Designing an antibody Fv against a fibronectin type-III domain of Dscam1

The target, from the Drosophila melanogaster cell adhesion molecule Dscam1: PPQSPHVTLSATTTDALTVKLKPHEGDTAPLHGYTLHYKPEFGEWETSEVSVDSQKHNIEGLLCGSRYQVYATGFNNIGAGEASDILNTRTKGQ

The starting Fv: VH: QVQLVQSGAEVKKPGASVKVSCKASGYAFTLHIMHWVRQAPGQGLEWMGYIDPAIGDPSYHQNFKDRVTMTRDTSISTAYMELSRLRSDDTAVYYCARMGSSSRGNRGFDIWGQGTTVTVSS VL: DIVMSQSPSSLSASVGDRVTITCKSSQSLYDSGKGRNLLAWYQQKPGKSPKLLIYWASNLESGVPDRFSGSGSGTDFTLTISSLQPEDFATYYCQQRYSSYTFGQGTKLEIK

Predicted starting complex, target first:
């Protein structure tokens, strides 16, 4: 299974977060995709499937001026890997 | 085959606890949020809470938060729901249900366990 | 919690009939950020687990026959079965996924 991928913030808007996803350097098999997990500070987890072809992902439809936790897991033909570190960030205010 | 297989039926006395297991197979366990839903005899469906199995983060409905604990063991792809201080009105079938996902987010509970009957009687 | 009210509580119908079941929420289920209604429909046969039919109010789950359709927005939603089949006799539940994931009380569909 894959090791923890890297998730970093690329951009923010009032209603979206763009994250950059990279596989762990020690992975030997290519990833088939990622699952992003995200939630607002006082809300519930949402998941979104991300294609391996897209190393950036725009998480849309978010609450403005709000804190979010984001992390990803990768998967390949062997299985799902370990979760990334949690990215703590926020959308822009209006 | 994508499936969720739950532990067997339980008979408990009031005041006891029950721990129901839900083993996932055929998909990557940590990629989907696991929910728990119960159904009392002749009644509708009642959502209890969920756990994010990748990080072990649960969220509970207000009605259960003082008595329920949701956990998981990723090494065996298994989620658990433990309900304590059981009462007779906790008699129900307890289901685990996976949240289906897509590139556009969560869909709905696309895979359900077969259910675990818990009977609470004196 | 968002209250989900289904109508009718039960109905009898014959094979081949067109059937509609309604679901009303106490609050709007429309998520303006994502442009969708967070409502699902499930079918449950006696002694069996529920089965997802419709998500986002109108999207048909893979493997579900196209005689099932969903419509509605905001607070008012409808599940339609265009030509009832013998295997469709079951109890149907709507569910909001906006907060706390409440279900409607169910609609039992019986063979006439």

Binder residues carry the prefix H: for the heavy chain or L: for the light chain, and target residues carry none. Numbering is sequential along each chain and follows no antibody scheme.

The site spanned strands and loops of the target. It included the stretch E44, W45, E46, T47, S48 and E49, which combined acidic and hydroxyl groups with a large indole ring, along with T35, H37, G61, Y71, T73, F75, A80 and A83. All structures, and all gains and losses in binding described here, were computational estimates rather than measurements.

Each candidate was made from the best design up to that point, called the parent sequence, and compared with it. The starting Fv could not be placed on the target with confidence.

The first candidate carried H:I55F in CDR-H2, which seemed to leave predicted affinity lower. A branched aliphatic side chain became a larger aromatic one, but neither version had a reliable placement, so no contact could explain the decline.

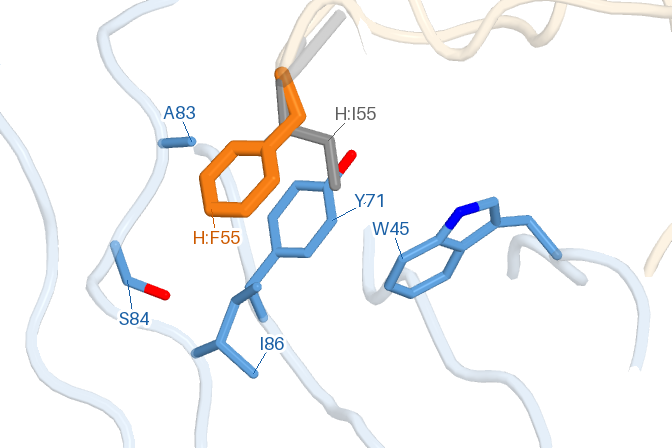
H:I55F with target W45, Y71, A83, S84 and I86, showing the old side chain in gray, the new one in orange and target residues in blue. In every panel, a dashed line is a polar contact in that particular model; the text counts only contacts that most of the models share.

H:D52I, also in CDR-H2, was a predicted regression from the parent sequence. It exchanged a carboxylate for a hydrophobic side chain unable to form hydrogen bonds. With the binding mode unresolved, it was unclear whether that loss of polarity was responsible.

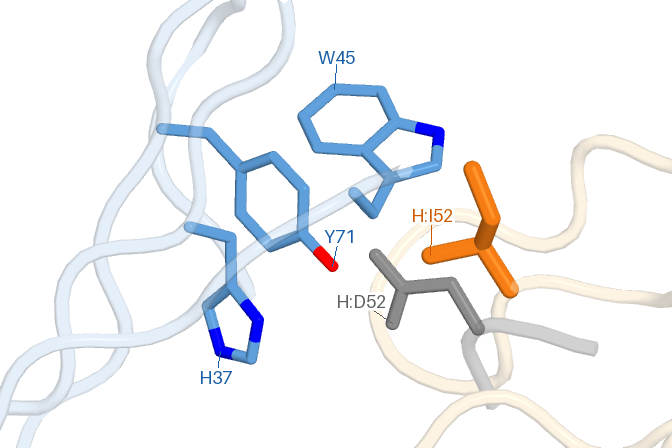
H:D52I with target H37, W45 and Y71.

With H:S102N in CDR-H3, modelled engagement of the target waned. Asparagine kept the position polar while adding bulk, but the complex remained too uncertain to show what either side chain touched.

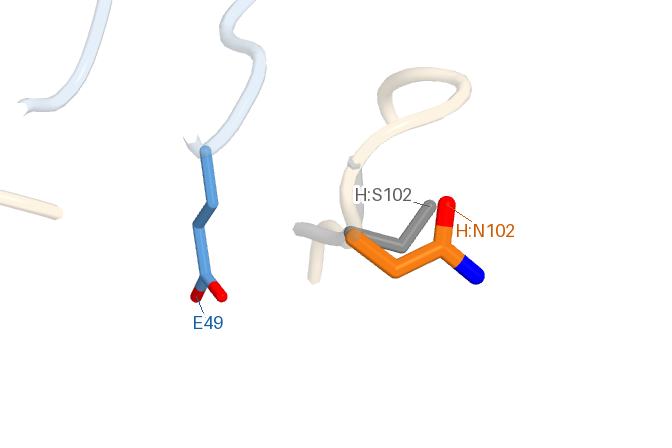
H:S102N beside target E49.

With H:N106L installed in the same loop, the Fv was expected to be an inferior binder. Leucine offered a similar shape without the amide's donor and acceptor groups. Polarity may have mattered here, although there was no dependable structure to support that inference.

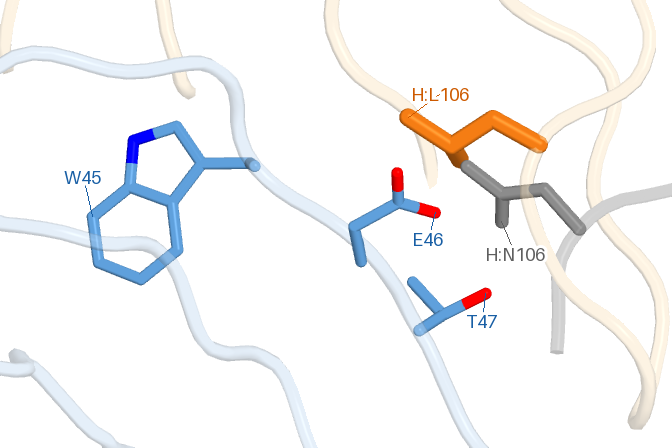
H:N106L with target W45, E46 and T47.

Per the model, H:D57V in CDR-H2 lowered affinity. The substitution removed a negative charge and introduced a hydrophobic, beta-branched residue. Again the placement was uncertain and the cause stayed open.

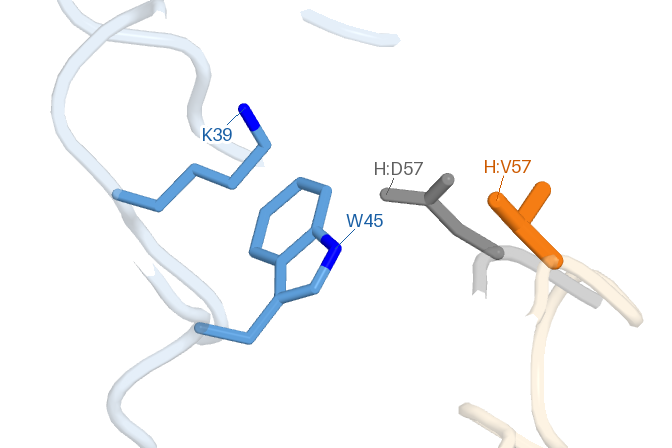
H:D57V with target K39 and W45.

The CDR-H3 substitution H:S102R appeared to leave computed affinity lower. A positive charge might have seemed suited to a site rich in glutamate, but adding one here produced no well-defined complex.

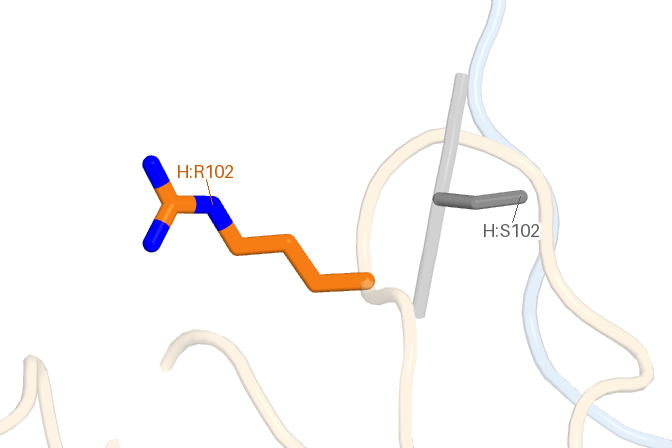
H:S102R, with the old binder laid onto the new pose and no target residue close enough to draw.

H:S102F was a predicted step back from the parent sequence, and it too lacked a trustworthy placement. An amide, a cation and an aromatic ring had each fared worse than serine, suggesting that small size mattered at this position. The starting Fv remained the parent sequence.

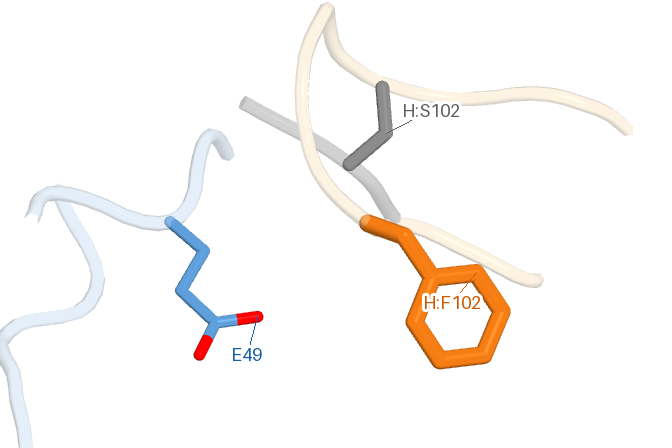
H:S102F beside target E49.

With L:Y101R in CDR-L3, modelled engagement intensified. The Fv now adopted a confident pose, in which L:R101 formed a salt bridge with target E44. Pairing with that acidic loop residue, an electrostatic interaction unavailable to tyrosine, plausibly helped, though removing the bulky ring could also have contributed. This candidate became the parent sequence.

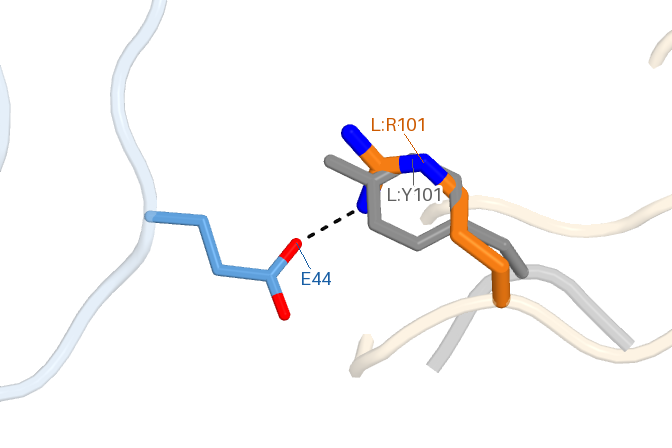
L:Y101R beside target E44.

With L:R101G installed at that same position, the Fv was predicted to be a superior binder. The arginine's salt bridge disappeared, and glycine made no lasting contact with the target. However, neighbouring L:S100 gained a hydrogen bond from its backbone to E44, and L:K34 exchanged a hydrogen bond to Y38 for a salt bridge with E46. H:N106 lost hydrogen bonds to E46 and T47.

Since glycine outperformed arginine, which had outperformed tyrosine, a charge at this position was evidently dispensable. A reasonable inference was that less bulk or greater backbone freedom let nearby residues meet the glutamates more favorably. L:G101 was carried forward.

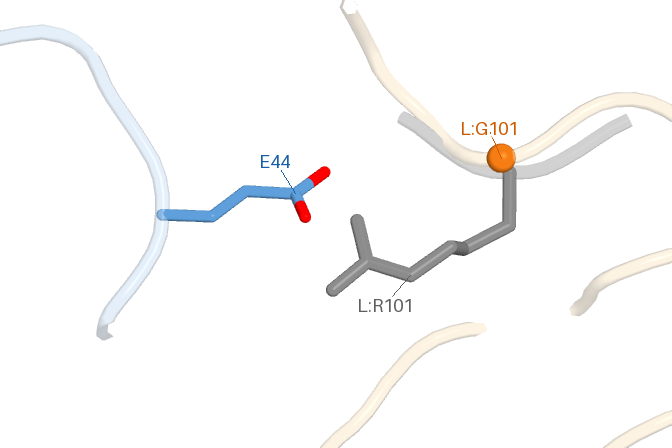
L:R101G beside target E44.

According to the model, H:A54G in CDR-H2 boosted affinity. Alanine had rested against target Y71, whereas glycine only grazed Y71 and A83. Meanwhile H:D52 gained packing against Y71, so removing the methyl group may have let the loop settle more closely around the ring. The parent sequence now held both new glycines.

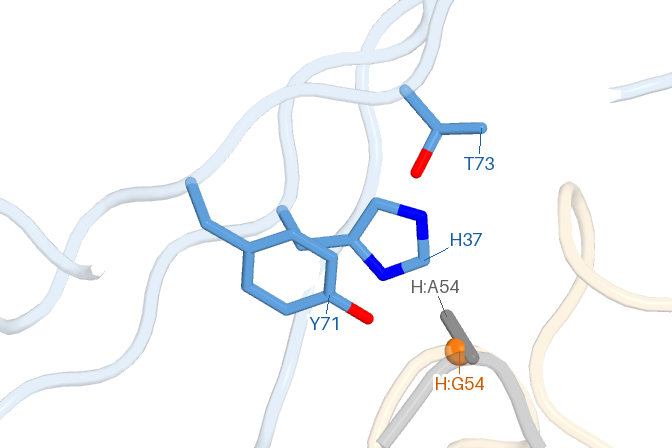
H:A54G with target H37, Y71 and T73.

H:S102R was then tried on this parent sequence, and it left predicted affinity far lower. The serine had made a main-chain hydrogen bond with the backbone of target E49. With arginine, the Fv could no longer be placed reliably. Backbone pairing requires a close approach, which a long side chain could have obstructed, a reading consistent with the earlier asparagine and phenylalanine candidates.

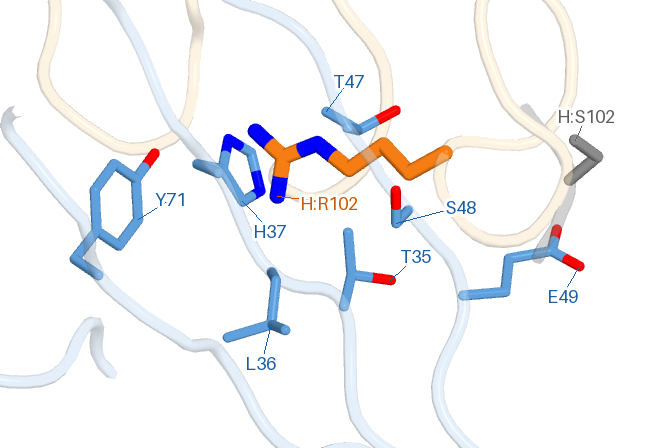
H:S102R laid onto the earlier design's pose, with target residues including H37, T47, S48 and E49.

L:K34N in CDR-L1 was a large computed regression from the parent sequence. Lysine had formed a salt bridge with target E46 and lain against G61, while asparagine merely brushed G61. The shorter, neutral amide presumably lacked both the reach and the charge to hold E46.

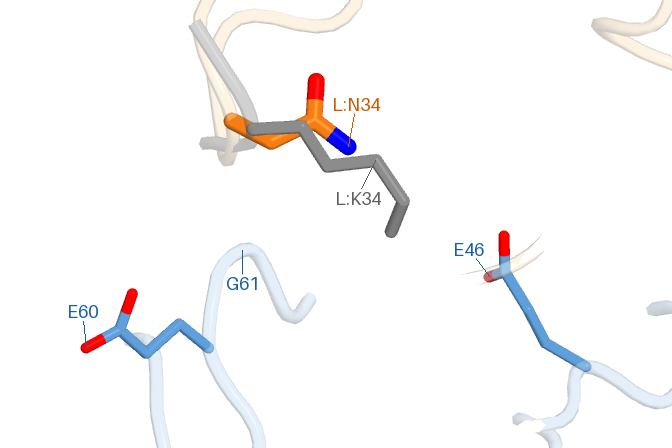
L:K34N with target E46, E60 and G61.

With H:G54N in CDR-H2, modelled engagement waned sharply. Asparagine hydrogen-bonded to target Y71 and T73 and packed against Y71. In addition, H:I33 gained packing with W45, and H:N106 gained a hydrogen bond to the W45 backbone. Against this, H:D52 lost its hydrogen bond to H37 and its packing with Y71, and H:A28 lost its packing with A80.

New hydrogen bonds were therefore no guarantee of improvement. Both alanine and asparagine fared worse than glycine, and both lacked the packing of H:D52 against Y71, suggesting that a side chain here interfered with its neighbour's fit.

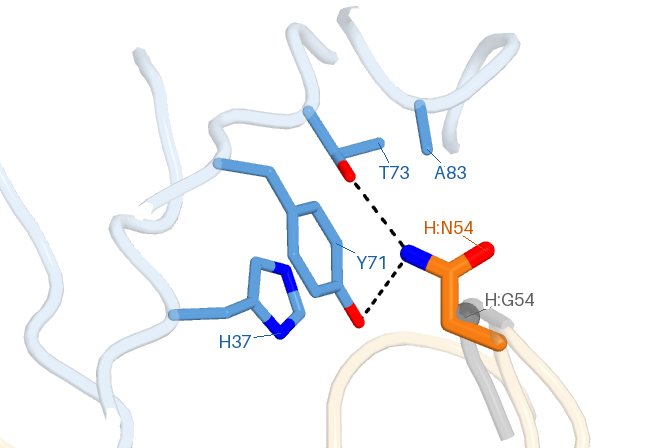
H:G54N with target H37, Y71, T73 and A83.

With H:Y50V installed in CDR-H2, the Fv was expected to be a far inferior binder. Tyrosine had lain against target E44 and W45 and hydrogen-bonded to the W45 backbone. Valine made only glancing contact with F42, and the pose shifted. H:A28 lost its packing with A80, H:L31 its packing with T35, and H:S101 its hydrogen bond to the T47 backbone. These losses in other loops suggested that the ring and its hydroxyl had helped orient the whole Fv.

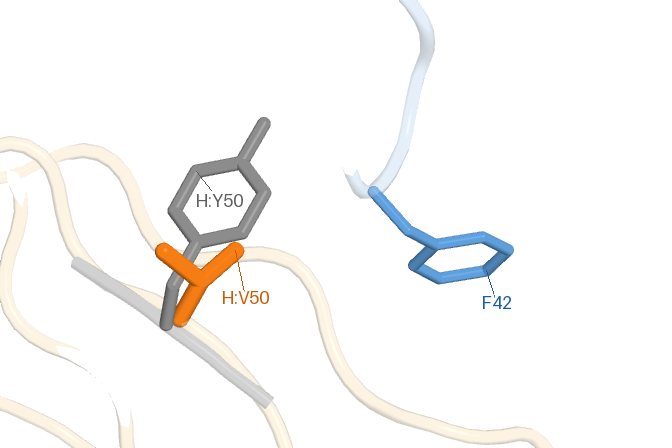
H:Y50V with target F42, the old binder laid onto the new pose.

Per the model, L:K34Y in CDR-L1 greatly lowered affinity. Where lysine had engaged target E46 and G61, the tyrosine candidate had no dependable placement at all. A small neutral residue and a large one had both fared badly here, which pointed to the value of a positive charge on a flexible side chain.

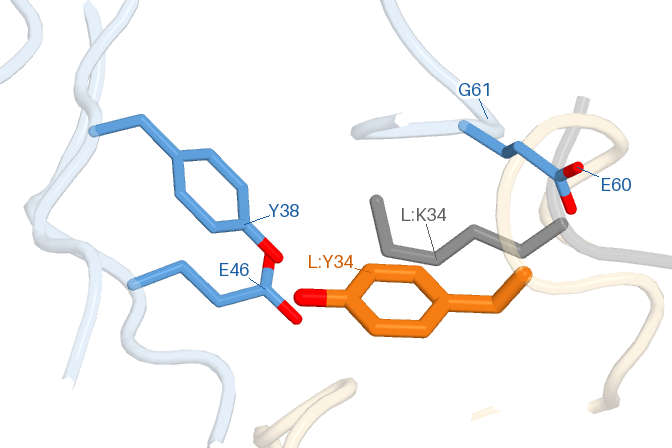
L:K34Y laid onto the earlier design's pose, with target Y38, E46, E60 and G61.

The best design overall combined L:Y101G, reached by way of arginine, with H:A54G. It had a confidently modelled interface and was predicted to bind far better than the starting Fv.

Its sequence: VH: QVQLVQSGAEVKKPGASVKVSCKASGYAFTLHIMHWVRQAPGQGLEWMGYIDPGIGDPSYHQNFKDRVTMTRDTSISTAYMELSRLRSDDTAVYYCARMGSSSRGNRGFDIWGQGTTVTVSS VL: DIVMSQSPSSLSASVGDRVTITCKSSQSLYDSGKGRNLLAWYQQKPGKSPKLLIYWASNLESGVPDRFSGSGSGTDFTLTISSLQPEDFATYYCQQRYSSGTFGQGTKLEIK

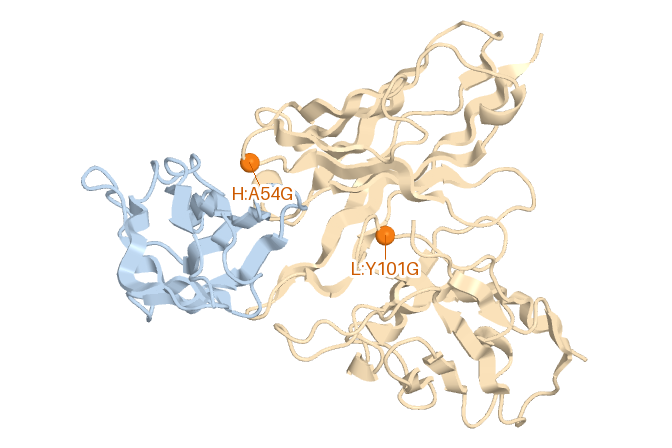
The whole final complex, with the target in pale blue, the binder in pale orange and the changed positions H:G54 and L:G101 as orange spheres.

Taken together, the predictions favored positive charges placed where they could reach the target's glutamates: L:K34 at E46 and L:R97 at E44, supported by the backbone of L:S100. Around W45 and Y71, they favored the aromatic H:Y50, the aliphatic H:I55 and hydrogen-bonding aspartates, with H:D52 meeting H37 and Y71 and H:D57 meeting W45. Along the strand from E46 to E49, they favored compact CDR-H3 residues, with H:S101, H:S102, H:G105 and H:N106 making hydrogen bonds that largely involved backbone atoms. In CDR-H1, H:A28, H:L31 and H:I33 added nonpolar packing across A80, F75, T73, T35 and T47, although these positions, like L:R97, L:S100, H:S101 and H:G105, were never varied.

The predictions also favored the absence of a side chain at H:G54 and L:G101, apparently to let neighbouring residues fit. They disfavored enlarging H:G54, H:I55 or H:S102, neutralizing L:K34, shrinking H:Y50, and placing hydrophobic side chains at H:D52, H:D57 or H:N106.